A methionine on a loop of the target, a CdiI immunity protein domain-containing protein from Bacillota, lies against two helices of a 64-residue minibinder. The site also takes in a second loop and parts of the neighboring helices.

Target sequence: MNGELNLETFKYFLECYFNVSANYDELDRLINEFNSSENQKYRQQLRFELEQILQLDNWNVVQKFVKSYGMRNMNEEKLKWLILRILNNLK

Starting binder: GPKTRRQRTSEKERDDFMEKMAIYLIENPEVLEQAKREDPEVKTLKEAVIYTADNHEEIHKLVQ

Co-folded model of the target and the binder:
Amino acid sequence: MNGELNLETFKYFLECYFNVSANYDELDRLINEFNSSENQKYRQQLRFELEQILQLDNWNVVQKFVKSYGMRNMNEEKLKWLILRILNNLK
Amino acid sequence: GPKTRRQRTSEKERDDFMEKMAIYLIENPEVLEQAKREDPEVKTLKEAVIYTADNHEEIHKLVQ
């Protein structure tokens, strides 16, 4: 149980909102698009998934996940920034 | 199953960007070589596109 994450909503966010075609300065806009385009269930699922990532504190796993689905090779500091930015802007 | 409209649009945007950036690196080989020097794990053109997009926002914006 511990150490296994269901990140299907984060995968969807990376693939459909924040993939390699998006600049970092577009992140806030894309989070707002997610807020307005997706229902509350998806927003709650994304929040829960990202909170689990922070608790797991295994940034190698997260880095590989983001590389696979967001096509970005982000270091731990950028990954923490990304996750906290999403959490602070999710409605 | 069939992909949603958002998934299809996002896949096209991603693919178009990857193509434009790859062309940019081919046309500007000094940028490609710099990426390989900055990150030894950058070995392929695709890896260099991803590296450059993440580490050189000025180029990322230029190719859009």
């Amino acid at each position: 149980m511990n150490g296994e994450l269901n990140l299907e909503t984060f995968k969807y966010f990376l693939e459909c909102y924040f993939n390699v075609s998006a600049n970092y300065d577009e992140l806030d806009r894309l989070i707002n698009e997610f807020n307005s385009s997706e229902n509350q269930k998806y927003r709650q699922q994304l929040r829960f998934e990202l909170e689990q990532i922070l608790q797991l504190d295994n940034w190698n796993v997260v880095q590989k996940f983001v590389k696979s689905y967001g096509m970005r090779n982000m270091n731990e500091e950028k990954l923490k920034w990304l996750i906290l930015r999403i959490l602070n802007n999710l409605k | 199953g069939p992909k949603t409209r958002r998934q299809r649009t996002s896949e096209k945007e991603r693919d178009d960007f990857m193509e434009k950036m790859a062309i940019y690196l081919i046309e500007n080989p000094e940028v490609l070589e710099q990426a390989k020097r900055e990150d030894p794990e950058v070995k392929t053109l695709k890896e260099a596109v991803i590296y450059t997009a993440d580490n050189h926002e000025e180029i990322h914006k230029l190719v859009q």

However plausible they look, all structures and binding effects here are computed predictions, not measurements. Each mutant edits the binder and is compared with the baseline, the best design so far.

## Met18Trp

Met18, on the binder's first helix, rests against target Val20 and Met71. Following Met18Trp, the target is predicted to be bound worse than by the baseline. The tryptophan cannot be placed reliably, so crowding by its large ring is only a guess. Methionine stays.

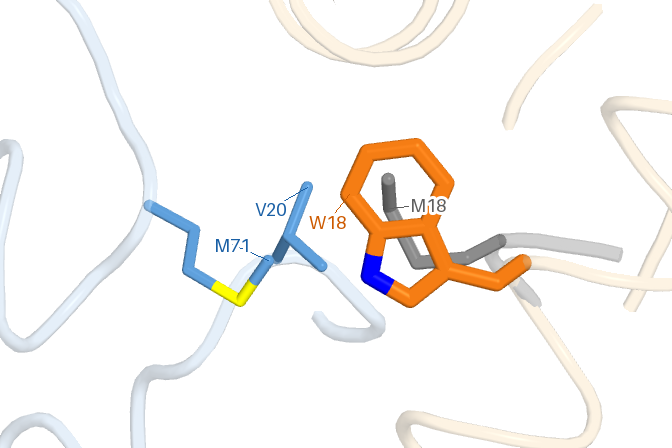
Met18Trp, with the old side chain in gray, the new one in orange, and target Val20 and Met71 in blue. Each close-up shows one of several predicted models, with close polar atoms joined by dashes; the text goes by what most predictions agree on, which may be fewer bonds.

## His60Tyr

His60, on the fourth helix, lies along target Ser21 to Asn23, hydrogen bonding to Asn23 and the backbone of Val20 and Ala22. The His60Tyr variant is predicted to engage the target less strongly than the baseline does. No dependable placement emerges for tyrosine, which probably cannot reproduce the bonds of the smaller ring. The edit is dropped.

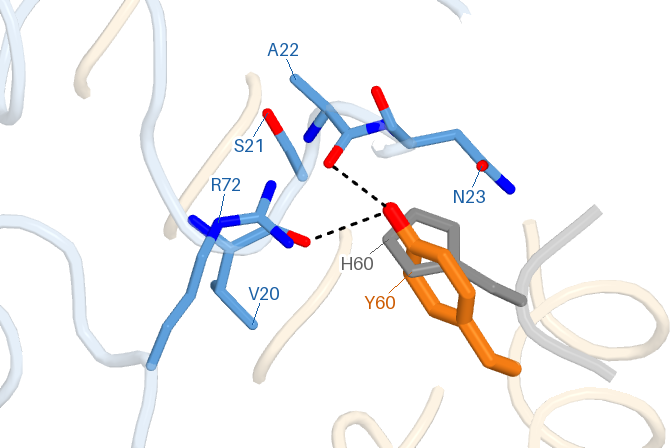
His60Tyr beside target Val20 to Asn23 and Arg72.

## Glu47Asp+Ala53Gly

Both edits fall on the third helix, where Glu47 has no lasting target contact and Ala53 grazes target Val20. The predicted verdict on Glu47Asp+Ala53Gly: a gain. Neither new residue holds a contact, although binder Arg6 gains a hydrogen bond to the backbone of target Cys16. The effect may be indirect, and neither edit can be credited alone. Both enter the baseline.

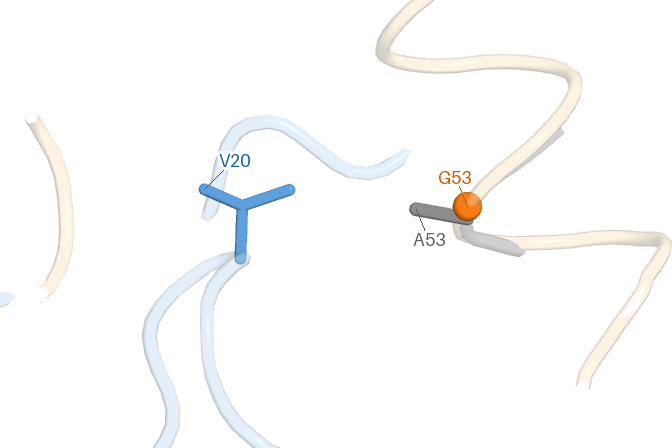
Ala53Gly near target Val20.

## Arg6Trp

Arg6, on the first helix, leans on target Cys16 and Tyr17, hydrogen bonds to both, and forms a salt bridge with Glu33. The modeled complex suggests that Arg6Trp greatly loosens binding. Tryptophan keeps no stable contact, presumably because a rigid, neutral ring cannot replace a flexible chain with a charged tip. Arginine stays.

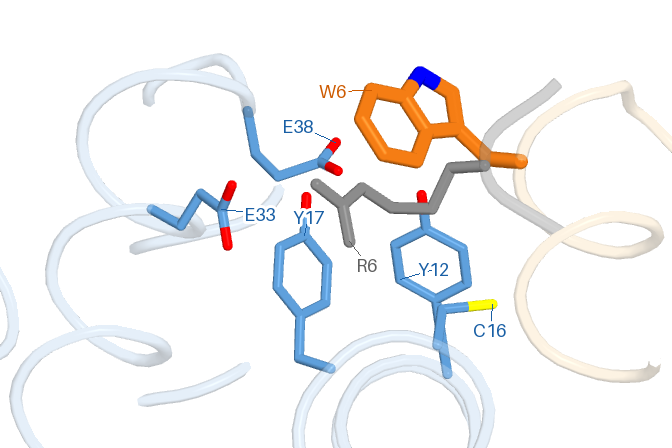
Arg6Trp with target Cys16, Tyr17 and Glu33.

## Lys46Arg

Lys46, on the third helix, only brushes target Met71. From what the model says, Lys46Arg likely has little effect on binding. Arginine keeps the same charge and the same marginal contact, which may be why the swap hardly registers. The baseline stands.

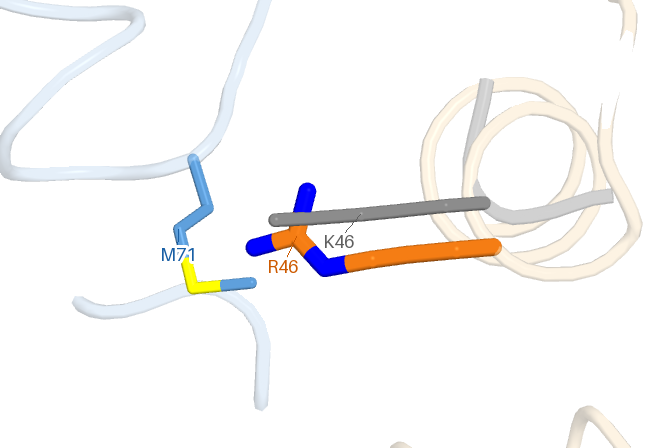
Lys46Arg near target Met71.

## Gln64Tyr

Gln64, the binder's last residue, hydrogen bonds to the backbone of target Ser21. The computed outcome of Gln64Tyr is no real change in binding. Tyrosine rests against Ser21 instead, and binder Arg14 picks up contact with target Val20. The added packing may offset the lost bond, and the edit is not kept.

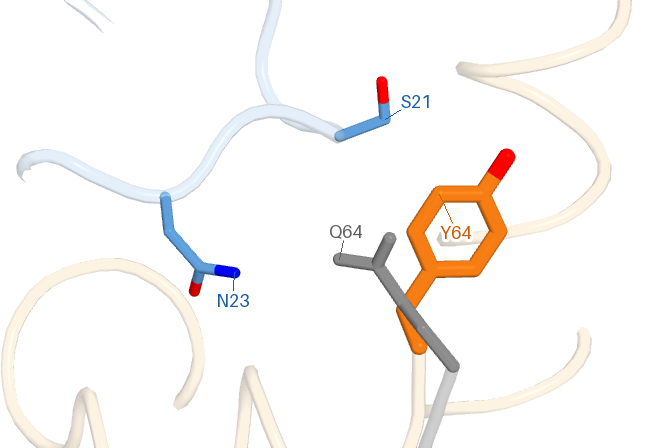
Gln64Tyr beside target Ser21 and Asn23.

## Glu57Asp

Glu57, on the fourth helix, sits near target Asp25, another negative charge. Following Glu57Asp, the target is expected to be bound about as well as by the baseline. The shorter aspartate just reaches target Asn23 and Tyr24, and any relief from repulsion seems too small to matter. Glutamate remains.

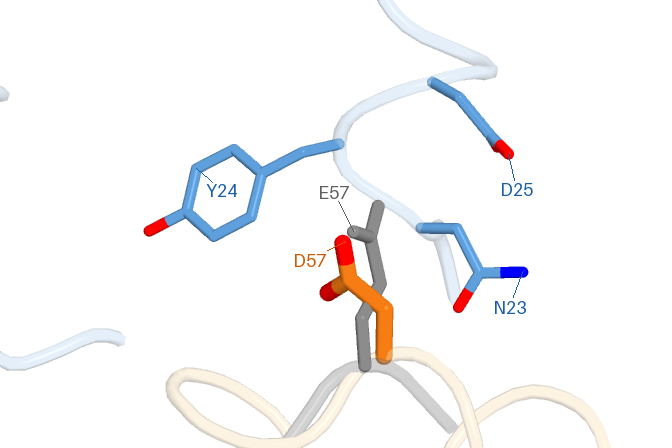
Glu57Asp with target Asn23, Tyr24 and Asp25.

## Arg14Ala

Arg14, on the first helix, lies against target Met71. In the model, the Arg14Ala variant engages the target more strongly than the baseline does. Alanine only skims target Asn19 and Val20, but binder Glu13 now hydrogen bonds to Asn19, and binder Asp54 trades its bond to target Tyr24 for one to the Asn73 backbone. Removing a long side chain may let its neighbors settle more favorably. The edit is carried forward.

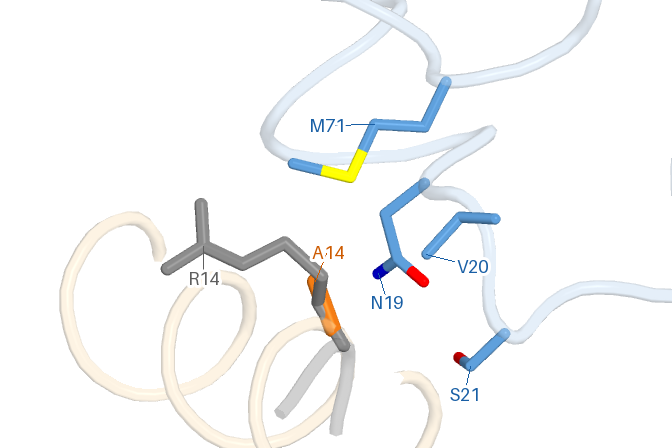
Arg14Ala among target Asn19, Val20, Ser21 and Met71.

## His60Gln

In this baseline, His60 still lines target Ser21 to Asn23, bonding to Asn23 and the Val20 backbone. The predicted verdict on His60Gln: a large loss. Glutamine bonds to Asn23 and the backbone of Ser21 and Ala22, but packs only against Asn23, and contacts shift around binder Ile50 and Asp54. Hydrogen bonding alone apparently cannot replace the fit of the ring, so histidine stays.

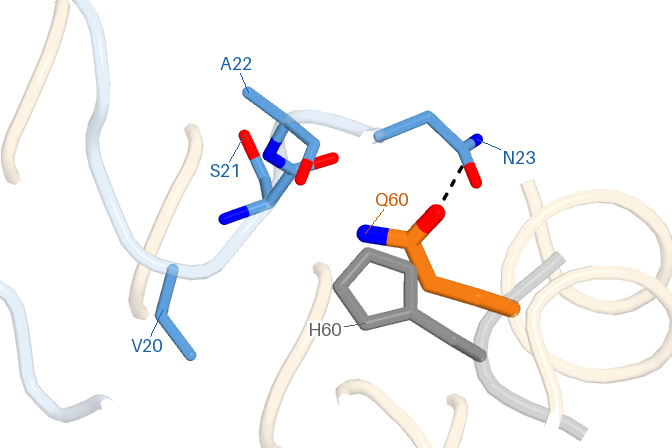
His60Gln along target Val20, Ser21, Ala22 and Asn23.

## Asp54Asn

Asp54, on the third helix, touches target Arg72 and hydrogen bonds to the Asn73 backbone. The modeled complex suggests that Asp54Asn loosens binding. Asparagine keeps that bond and adds one to target Tyr24, but both it and binder Ile50 lose their packing against Arg72. A poorer fit to this loop may outweigh the added bond, and the edit is set aside.

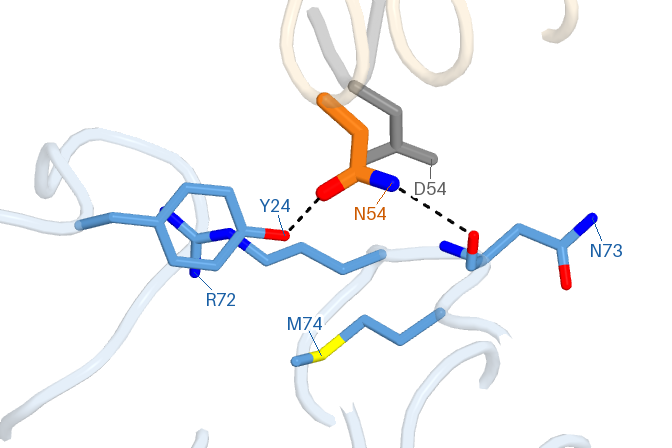
Asp54Asn with target Tyr24, Arg72 and Asn73.

## Ser10Arg

Ser10, on the first helix, sits against target Cys16. From what the model says, Ser10Arg likely diminishes binding sharply. Arginine still touches Cys16, adds backbone hydrogen bonds with Cys16 and Asn19, and forms a salt bridge with target Glu33. Binder Gln64 gains a bond to target Asn23, while binder Glu13 loses its bond to Asn19. These contacts do not explain so large a loss, though bulk may play a part. Serine stays.

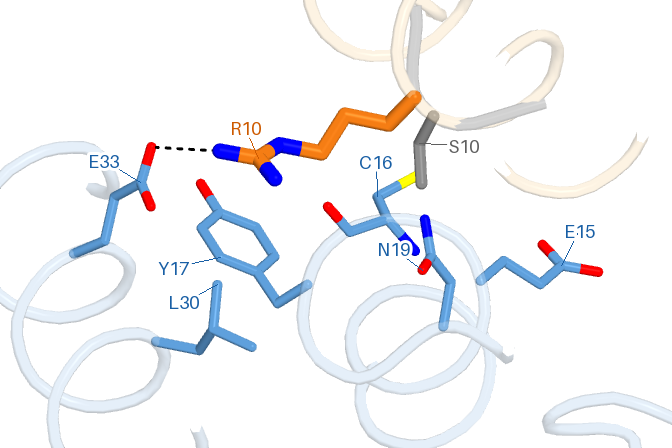
Ser10Arg with target Cys16, Asn19 and Glu33.

## Asp54Ser

Asp54, still touching target Arg72 and bonded to the Asn73 backbone, now becomes serine. The predicted outcome of Asp54Ser is a gain in binding. Serine preserves those contacts, nestles against Asn73 and makes a backbone hydrogen bond with target Tyr24. Binder Ile50 and Asn55 also reach Asn73, and binder Glu57 meets target Asn23. A smaller side chain plausibly lets the surfaces close together. Ser54 joins the baseline.

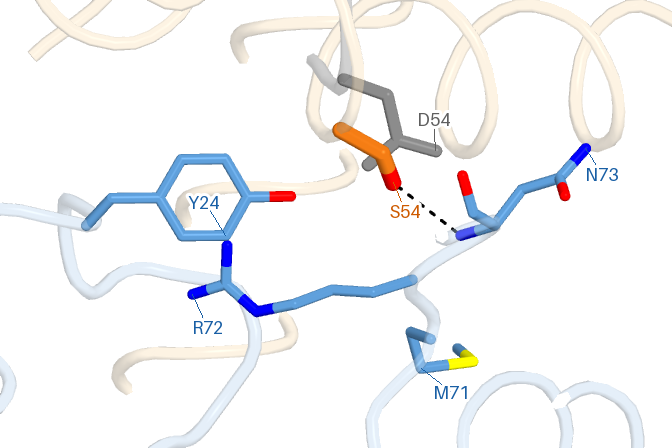
Asp54Ser with target Tyr24 and Met71 to Asn73.

## Gln64Thr

The terminal Gln64 still bonds to the backbone of target Ser21. Following Gln64Thr, the target is predicted to be bound about as well as by the baseline. Threonine hydrogen bonds to target Asn23 instead, seemingly an even trade, and glutamine is retained.

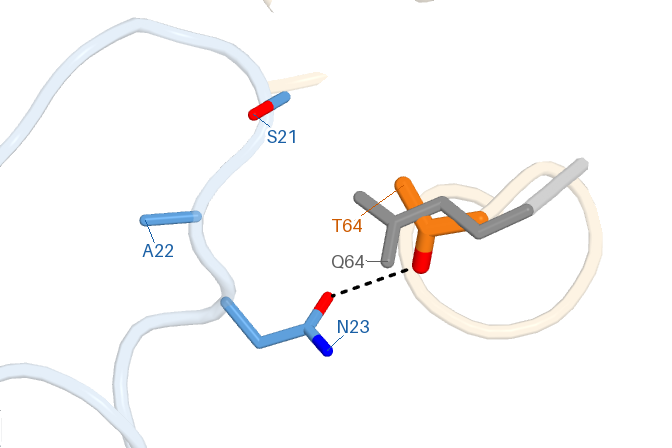
Gln64Thr beside target Ser21, Ala22 and Asn23.

## Ile50Leu

Ile50, on the third helix, now spans target Met71, Arg72 and Asn73. The Ile50Leu variant is computed to engage the target less strongly than the baseline does. Leucine keeps Met71 and reaches target Lys67 but leaves Arg72 and Asn73, while binder Arg6 and Ser10 lose or exchange hydrogen bonds. As the two side chains are isomers, branching is the likely cause. Isoleucine stays.

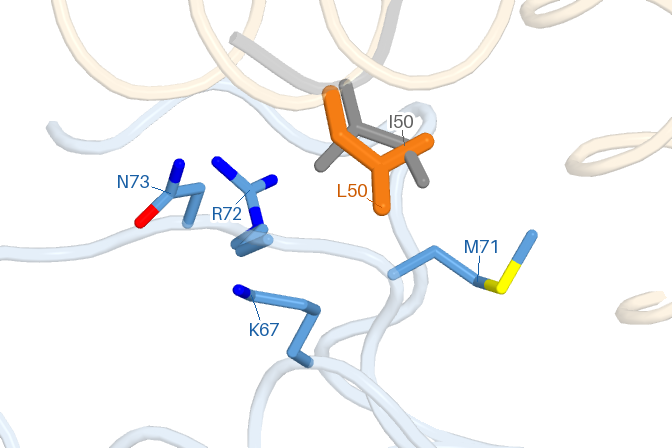
Ile50Leu with target Lys67 and Met71 to Asn73.

## Lys61Arg

Lys61, on the fourth helix, contacts target Asn23 and forms a salt bridge with Asp25. The predicted verdict on Lys61Arg: neutral. Arginine merely grazes both partners, and binder Glu57 slips off Asn23, which suggests that these contacts contribute little. The baseline is unchanged.

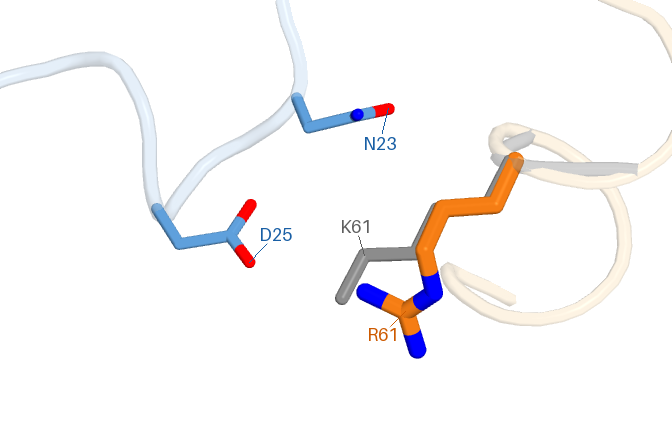
Lys61Arg near target Asn23 and Asp25.

## Arg6Ile

Arg6 now lies on target Cys16 and Tyr17, hydrogen bonds to Tyr17 and Ser37, and pairs with Glu33. The modeled complex suggests that Arg6Ile loosens binding. Isoleucine makes only glancing contact with target Tyr12, Cys16 and Tyr17, and the bonds of binder Ser10 rearrange. As with tryptophan, losing arginine's charged, hydrogen bonding tip is the probable cost. The edit is dropped.

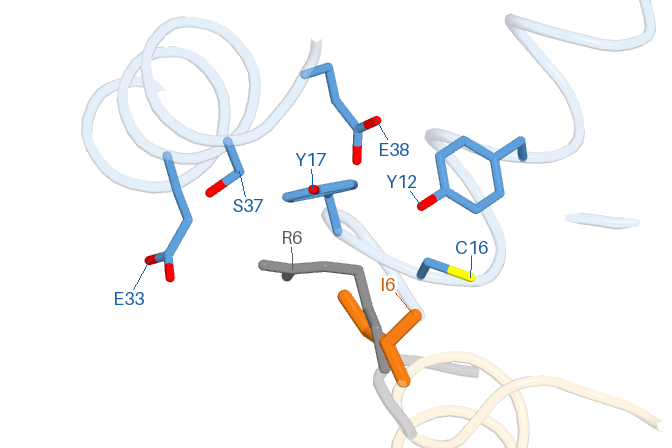
Arg6Ile with target Tyr12, Cys16, Tyr17, Glu33 and Ser37.

## Glu57Pro

Glu57 now touches target Asn23 and Tyr24 and bonds to the Tyr24 backbone, still close to Asp25. From what the model says, Glu57Pro likely leaves binding about the same. Proline retains only the packing against Tyr24, so removing the like charge may balance the lost contacts. Glutamate stays.

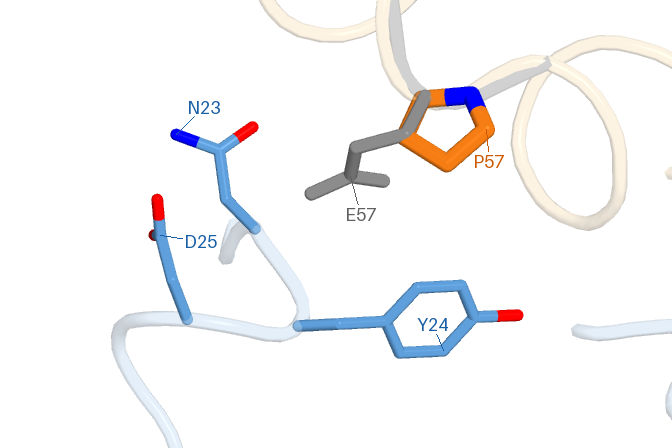
Glu57Pro beside target Asn23, Tyr24 and Asp25.

## Ser54Phe

Ser54 sits against target Arg72 and Asn73, with backbone hydrogen bonds involving Tyr24 and Asn73. The computed outcome of Ser54Phe is a large loss of binding. Phenylalanine contacts target Asn73 and Met74 but gives up those bonds, and even the bonds of binder Arg6 and Ser10 change. The ring probably pushes the binder out of position, and serine is kept.

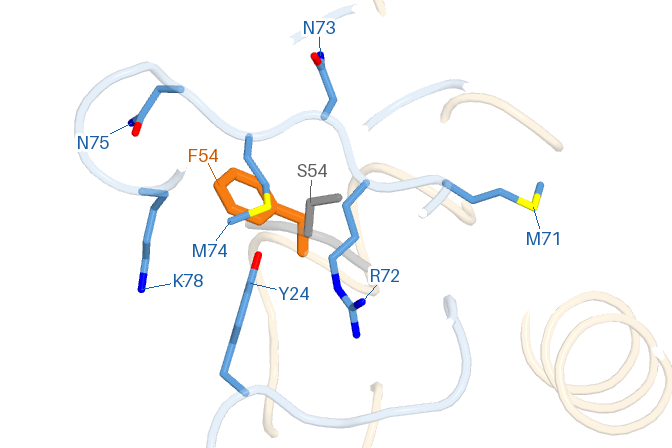
Ser54Phe with target Tyr24, Arg72, Asn73 and Met74.

## Phe17Asn

The binder's Phe17, on the first helix, covers target Val20 and Ser21. Following Phe17Asn, the target is predicted to be bound far worse than by the baseline. Asparagine touches only Ser21, and binder Arg6, Glu13 and Glu57 also lose contacts. A small polar side chain presumably leaves the hydrophobic valine poorly covered. Phenylalanine stays.

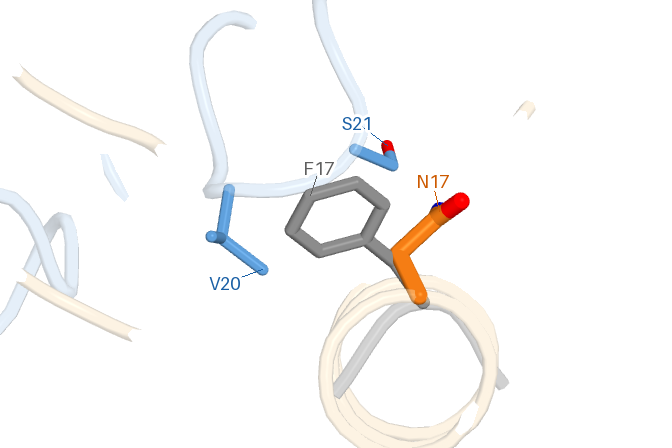
Phe17Asn beside target Val20 and Ser21.

## The final design

The best design carries Arg14Ala+Glu47Asp+Ala53Gly+Asp54Ser. It is predicted to bind far better than the start, and its interface is modeled with confidence.

Final binder: GPKTRRQRTSEKEADDFMEKMAIYLIENPEVLEQAKREDPEVKTLKDAVIYTGSNHEEIHKLVQ

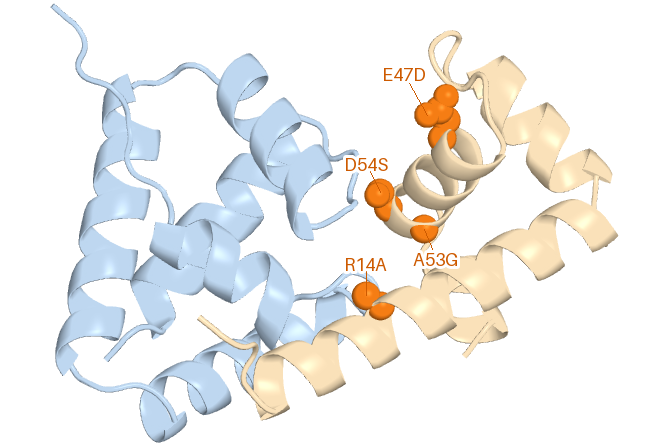
The final complex, with the target in pale blue, the binder in pale orange, and side chains that differ from the start as orange spheres.

## What this target wants

The predictions favor a binder anchored by Arg6, Phe17, Ile50 and His60. Position 6 calls for a long, positive side chain that reaches target Tyr17, Glu33 and Ser37, and position 17 for a hydrophobic cover over target Val20. At position 50, isoleucine's branching appears to suit the target loop from Met71 to Asn73. At position 60, histidine combines packing and hydrogen bonding along target Val20 to Asn23.

Between these anchors, the predictions favor small residues: serine at 10 and 54, and alanine at 14. Asp47 and Gly53 are supported only as a pair. Positions 46, 57, 61 and 64 tolerate the substitutions tried, with no predicted gain. The edits to avoid are those that replace an anchor, add bulk at 10, 18 or 54, or put asparagine at 54, even when the new side chain offers an extra hydrogen bond or salt bridge.